# Reading a helical surface: minibinders against ribosomal protein uL29

The surface covered by our binder was mostly one flank of a long helix, where an exposed phenylalanine and a trail of aliphatic side chains lay among lysines and arginines. It belonged to bacterial uL29, a protein of the large ribosomal subunit. The binder, 79 residues long, laid two of its helices across this patch.

The target sequence: MKTKDKKALHGKTLQELNAQLLEARNELHSLKLDKSLIKLKNTRSIFEKRKEIAQILTIIKIKEPPAGGQGK

The starting binder: SHYPDYEDSSEVINYFRELYEGIIIETDGIKEKIDLLEDFKDFLNEFLEEMPESLKSKIEIEIILNNIDKDLKELKKLQ

Structure prediction before any mutation:
């Protein structure tokens, strides 16, 4: 799920994207904790979640206005 | 000063580095490591095609891609 997931992210507001980012980071934290407790050995799951976070961060960066908004 | 790297390498680029290191350090099987590295390479190339032109971010991602290419060559020799 590549292109369709990106289109869905582009349709969200910055507020929605930041909320989704927080959720994804919490999920990643849980996956890392499970791995540390020898409950999860699936590096694929951690990789996929990290990739999801990177996609969200990218869209946030595109949607954020330039810092300062300096006309020069 | 010329070292604003803590915020510039910021969440996106630092996150790509963590992704790379996670694959290298946490994956034991050669086949799985190759598979994850190839998926990550595809992801980074896709990101570069769609990325607004942040020159520094592009350079940092290309460094990671070069490391991935070296790792893939080494790992495929072992198969």
């Amino acid at each position: 799920m590549k292109t369709k997931d990106k289109k869905a992210l582009h349709g969200k507001t910055l507020q929605e994207l930041n909320a989704q980012l927080l959720e994804a980071r919490n999920e990643l934290h849980s996956l890392k904790l499970d791995k540390s407790l020898i409950k999860l050995k699936n590096t694929r799951s951690i990789f996929e979640k990290r990739k999801e976070i990177a996609q969200i961060l990218t869209i946030i960066k595109i949607k954020e206005p330039p810092a300062g908004g300096q006309g020069k | 000063s010329h070292y604003p790297d803590y915020e510039d390498s910021s969440e996106v680029i630092n996150y790509f580095r963590e992704l790379y290191e996670g694959i290298i350090i946490e994956t034991d099987g050669i086949k799985e490591k190759i598979d994850l590295l190839e998926d990550f390479k595809d992801f980074l190339n896709e990101f570069l095609e769609e990325m607004p032109e942040s020159l520094k971010s592009k350079i940092e991602i290309e460094i990671i891609l070069n490391n991935i290419d070296k790792d893939l060559k080494e790992l495929k020799k072992l198969q």

Every structure and effect on binding here was a computed estimate, plausible perhaps, but never measured.

We will compare each mutant with the current lead, the best design up to that point. Substitutions always refer to the binder, and they were carried forward only when a mutant took the lead.

## The middle of the patch and its edge

We begin with L19→Y. In the binder's first helix, L19 rested against the target's F47 and R50. The substitution was predicted to impair binding, and the starting design remained the lead. The mutant could not be placed reliably on the target, so there were no new contacts to read. Possibly a rigid ring tipped with a hydroxyl did not fit the space that leucine had filled.

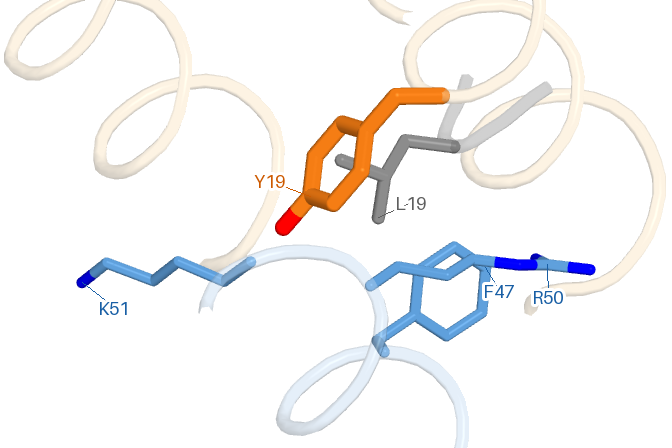
L19→Y with the target's F47, R50 and K51, showing the old side chain in gray, the new one in orange and target residues in blue. Throughout, dashed lines are the polar contacts of just the one model drawn; the text goes by what most predictions agree on, which may be fewer bonds.

Next came M51→Y, in the loop after the second helix, where methionine had no lasting contact with the target. This was a far better predicted binder and became the current lead. The tyrosine lay against the target's T58 and I62, and its broad ring probably extended the nonpolar interface. Elsewhere, binder T27 gained a hydrogen bond to target T43 and binder E32 met target N42, while binder E26 lost its salt bridge to target K35.

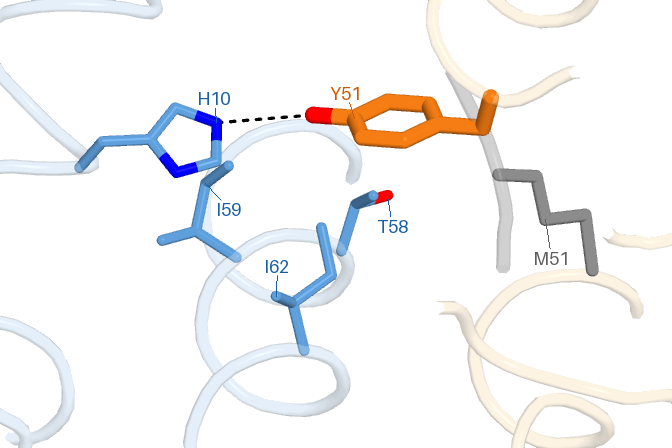
M51→Y with the target's H10, T58, I59 and I62.

## Aromatic side chains around target A54

Y15→F removed the hydroxyl from a first-helix tyrosine that lay across the target's R50, I53, A54 and L57. Predicted binding was essentially unchanged, and the lead stayed. Phenylalanine touched the same residues, suggesting that the hydroxyl contributed little.

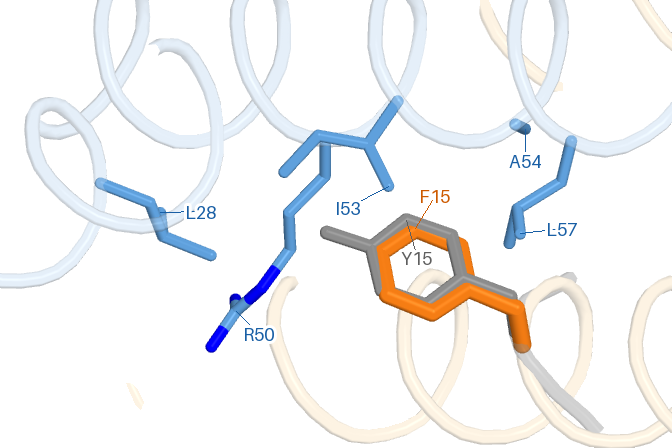
Y15→F with the target's R50, I53, A54 and L57.

Y15→L/T27→M replaced that same tyrosine along with the loop threonine that hydrogen-bonded to target T43. The pair was predicted to impair binding severely and was dropped. Leucine reached only target A54, and methionine touched T43 without the hydrogen bond. Binder V12 also lost target L57, and binder F43 lost A54, although a few contacts formed elsewhere. Looser packing may have been responsible, but neither substitution could be blamed individually.

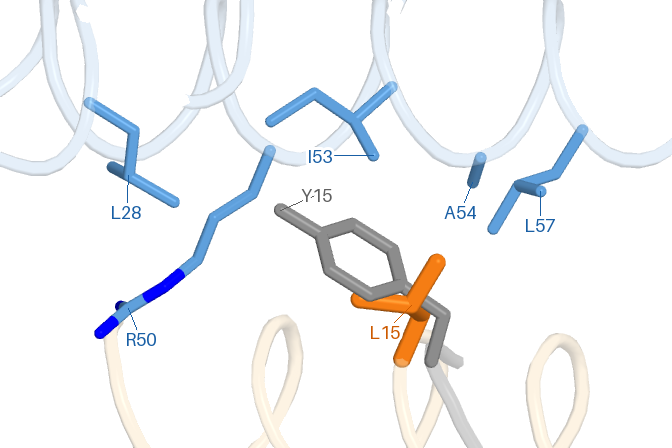
Y15→L with the target's R50, I53, A54 and L57.

Over on the second helix, F43→Q changed a ring that sat against the target's K51, A54 and Q55. The result was a much poorer predicted binder than the current lead, with no dependable arrangement of the complex. The phenylalanine presumably covered the small alanine and the carbon stretches of its neighbours, a job for which a flexible amide was ill suited.

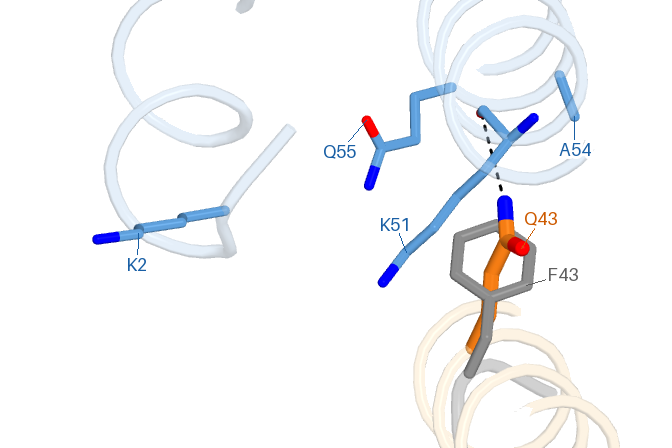
F43→Q with the target's K51, A54 and Q55.

## The amino-terminal loop and the charged rim

P4→E/D8→V altered the binder's opening loop, where P4 had no regular partner and D8 only grazed target K61. Predicted binding stayed about level, and neither substitution was kept. Neither new side chain settled on the target, though binder Y51 picked up a contact with target H10. These loop side chains probably lay too far out to matter much.

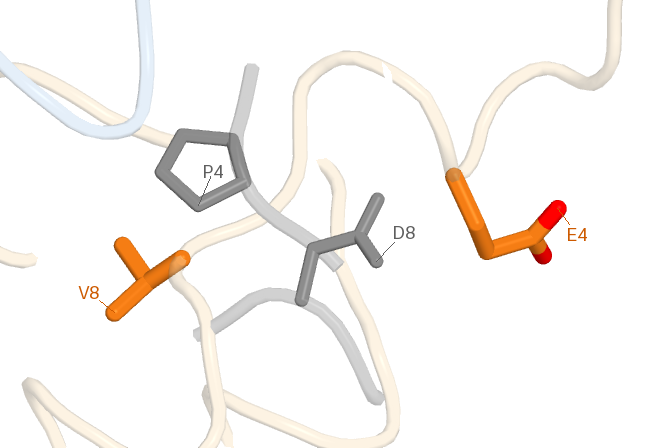
P4→E/D8→V, with the old binder overlaid on the new pose and no target residue near enough to draw.

Now consider E26→L, at the end of the first helix. In the current lead, this glutamate had a backbone hydrogen bond with target K35 and a salt bridge with target R50. The substitution was predicted to impair binding greatly and was discarded. The modelled complex was too uncertain to interpret, but a reasonable inference was that this basic corner suited a carboxylate better than a hydrocarbon.

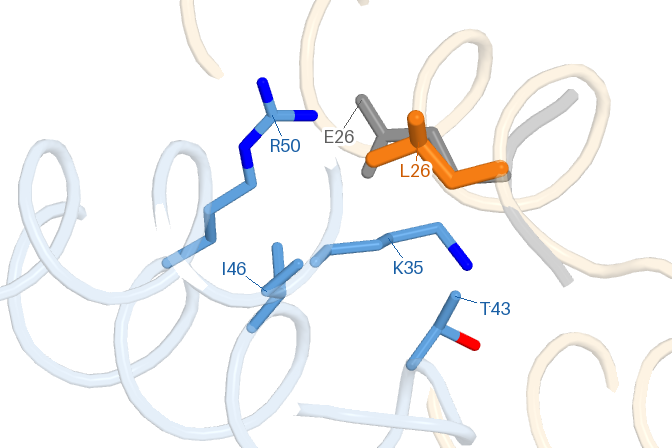
E26→L with the target's K35, T43, I46 and R50.

H2→F/E11→L combined a loop histidine that had no stable target contact with a first-helix glutamate that touched target L57 and paired with target K61. The mutant was neither a better nor a poorer predicted binder, so the lead held. Neither new residue engaged the target, while binder E53 formed a salt bridge with K61. That exchange of partners may have offset the loss.

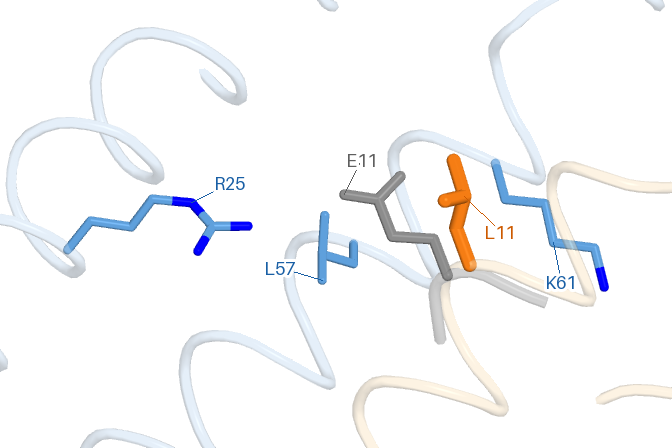
E11→L with the target's R25, L57 and K61.

## Along the binder's second helix

In D5→Y/F47→Q, the aspartate came from the opening loop and had no consistent partner, while the binder's F47 leaned on target T58. Together the substitutions were predicted to improve binding, and both passed into the new lead. Binder Q47 hydrogen-bonded to the target's Q55 and T58, whereas Y5 remained unengaged. Binder Y51 also reached target K61, and contacts around target T43 rearranged. An amide facing polar side chains was the likelier explanation, though no mutant tested it alone.

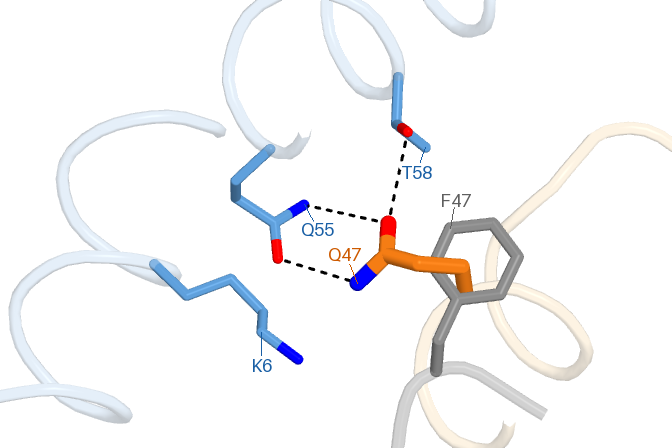
Binder F47→Q with the target's K6, Q55 and T58.

L36→A shortened a leucine, earlier in that helix, that nestled against the target's R44 and F47. This was a poorer predicted binder and went no further. Alanine still touched the target's F47 but no longer R44. Binder T27 and E32 slipped away from target T43, and binder Q47 lost its hydrogen bond to target T58. The leucine's bulk seemed to help seat this end of the binder.

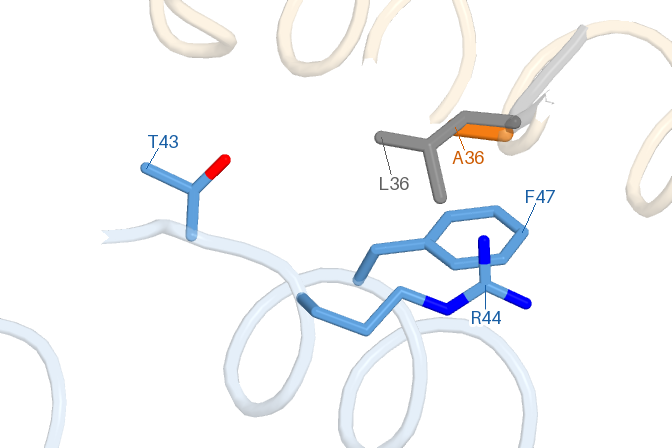
L36→A with the target's T43, R44 and F47.

## Facing the target helix from R44 to L57

Y15→Q/L36→A repeated that truncation beside target R44 and F47, and also replaced the tyrosine spanning target R50, I53, A54 and L57. It was a far poorer predicted binder than the current lead. Glutamine retained only A54 and L57, and alanine scarcely reached R44 and F47. Because L36→A alone had cost less, the glutamine probably added to the damage, perhaps by placing an amide against nonpolar surface.

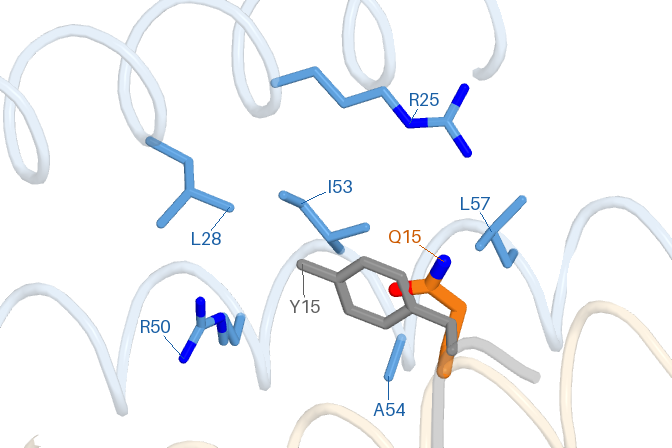
Y15→Q with the target's R50, I53, A54 and L57.

Y15→A cut the same tyrosine, with the same target neighbours, back to a methyl group. This was predicted to improve binding, and the mutant became the current lead. Alanine touched only target A54. Farther off, binder D8 gained a backbone hydrogen bond with target K61, and binder Y51 traded K61 for packing and a hydrogen bond with target H10. Binder Q47 lost its bond to target T58.

The local contacts did not explain the gain, since leucine here had also touched only A54. Perhaps a very small, helix-favoring residue let the binder settle in a way that neither the rings nor the midsized side chains allowed.

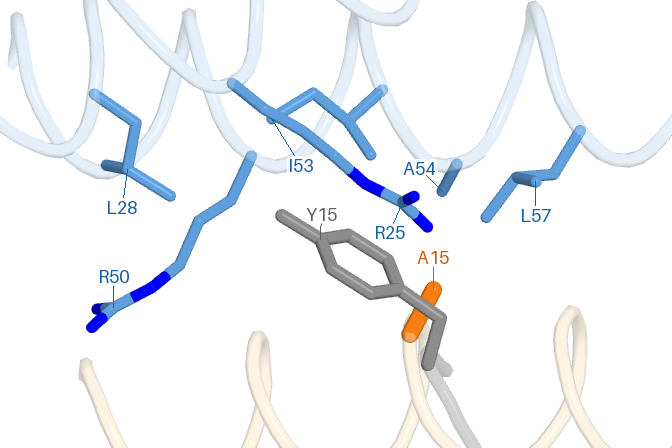
Y15→A with the target's R50, I53, A54 and L57.

F40→N exchanged a second-helix ring that lay against the target's F47 for a small amide. It made little difference to predicted binding, and the lead kept its phenylalanine. Asparagine still touched the target ring, while binder T27 and E32 formed hydrogen bonds with target T43. Those bonds may have compensated for the smaller nonpolar surface.

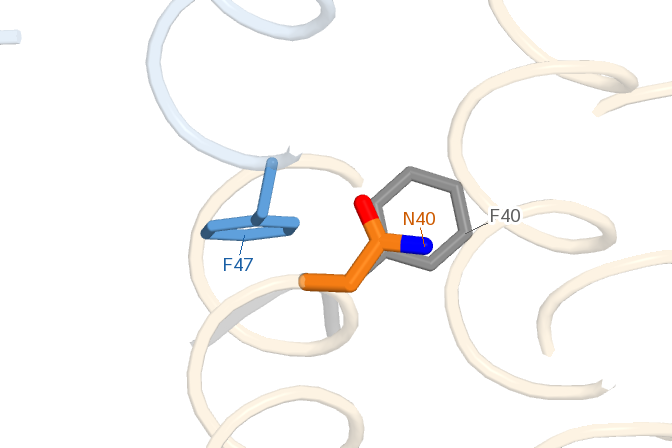
F40→N with the target's F47.

## Along the binder's first helix

E21→Y/G22→E changed adjacent residues: a glutamate with no persistent target contact and a glycine that just brushed target R50. Predicted binding was about the same, and the pair was not retained. Y21 found no partner, but E22 lay against target I46 and R50 and formed a salt bridge with the arginine, as did binder E18. Meanwhile binder E26 lost its own bridge to R50, and binder D8 its bond with target K61. The arginine appeared to have swapped partners for no net benefit.

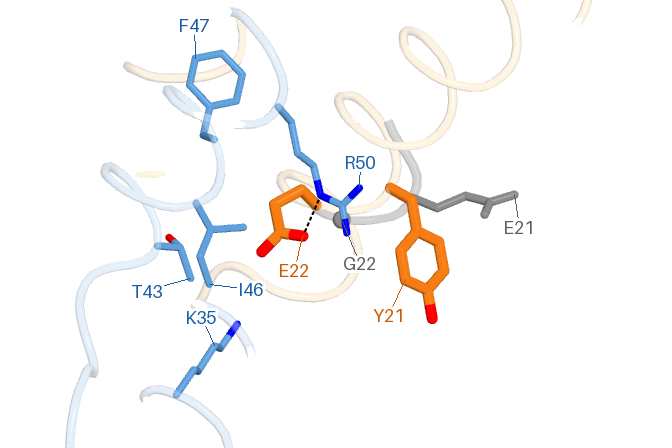
E21→Y/G22→E with the target's K35, T43, I46, F47 and R50.

E11→V removed a glutamate that, in the current lead, formed a salt bridge with target R25. The mutant was a comparable predicted binder and did not displace the lead. Valine touched target L57 instead, and the bond between binder D8 and target K61 disappeared. Taken with the earlier leucine at this position, the result suggested that the charge was dispensable.

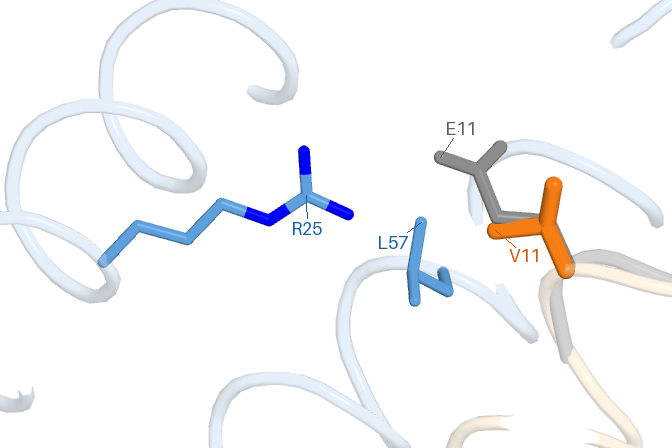
E11→V with the target's R25 and L57.

I23→Y put an aromatic ring where an isoleucine had pressed against the target's F47. It was predicted to impair binding, and the lead was unchanged. Tyrosine made no sustained target contact. Binder E26 lost its backbone hydrogen bond with target K35, and binder T27 left target T43, despite new contacts nearby with target I46 and R50. The ring probably could not fit where the compact isoleucine had sat.

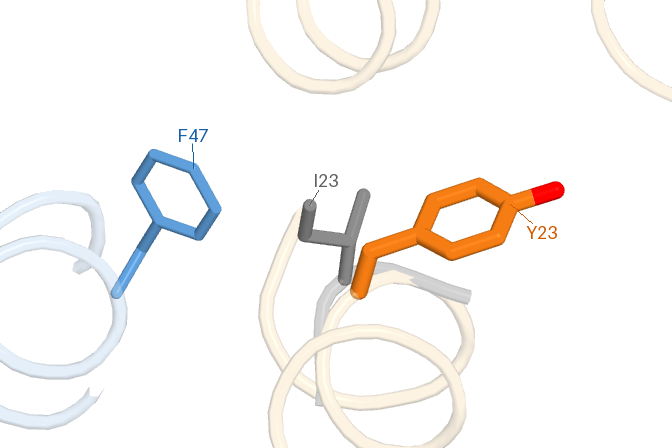
I23→Y with the target's F47.

## The interface as a whole

The best design carried D5→Y/Y15→A/F47→Q/M51→Y. It was a far better predicted binder than the start, and its interface was modelled with confidence.

Its sequence: SHYPYYEDSSEVINAFRELYEGIIIETDGIKEKIDLLEDFKDFLNEQLEEYPESLKSKIEIEIILNNIDKDLKELKKLQ

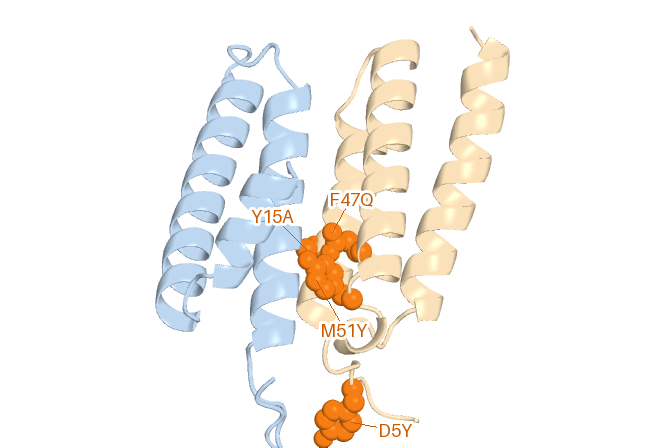
The final complex, with the target in pale blue, the binder in pale orange and the side chains of D5→Y/Y15→A/F47→Q/M51→Y as orange spheres.

So what did uL29 want from a binder? At the centre, the predictions favored aliphatic side chains around the target's F47, supplied by binder L19, I23 and L36, and the ring of binder F43 over target K51, A54 and Q55. At one end they strongly favored tyrosine at binder position 51, against target H10, T58 and I62. Alanine did best at position 15, and glutamine appeared to suit position 47 opposite target Q55, though it arrived with another substitution.

On the basic rim, the predictions favored keeping binder E26 beside target K35 and R50, while more acid around that arginine brought no evident gain. Binder positions 11 and 40 were tolerant. The changes to avoid were tyrosine at 19 or 23, alanine at 36, glutamine at 43, leucine at 26 and, less certainly, midsized side chains at 15.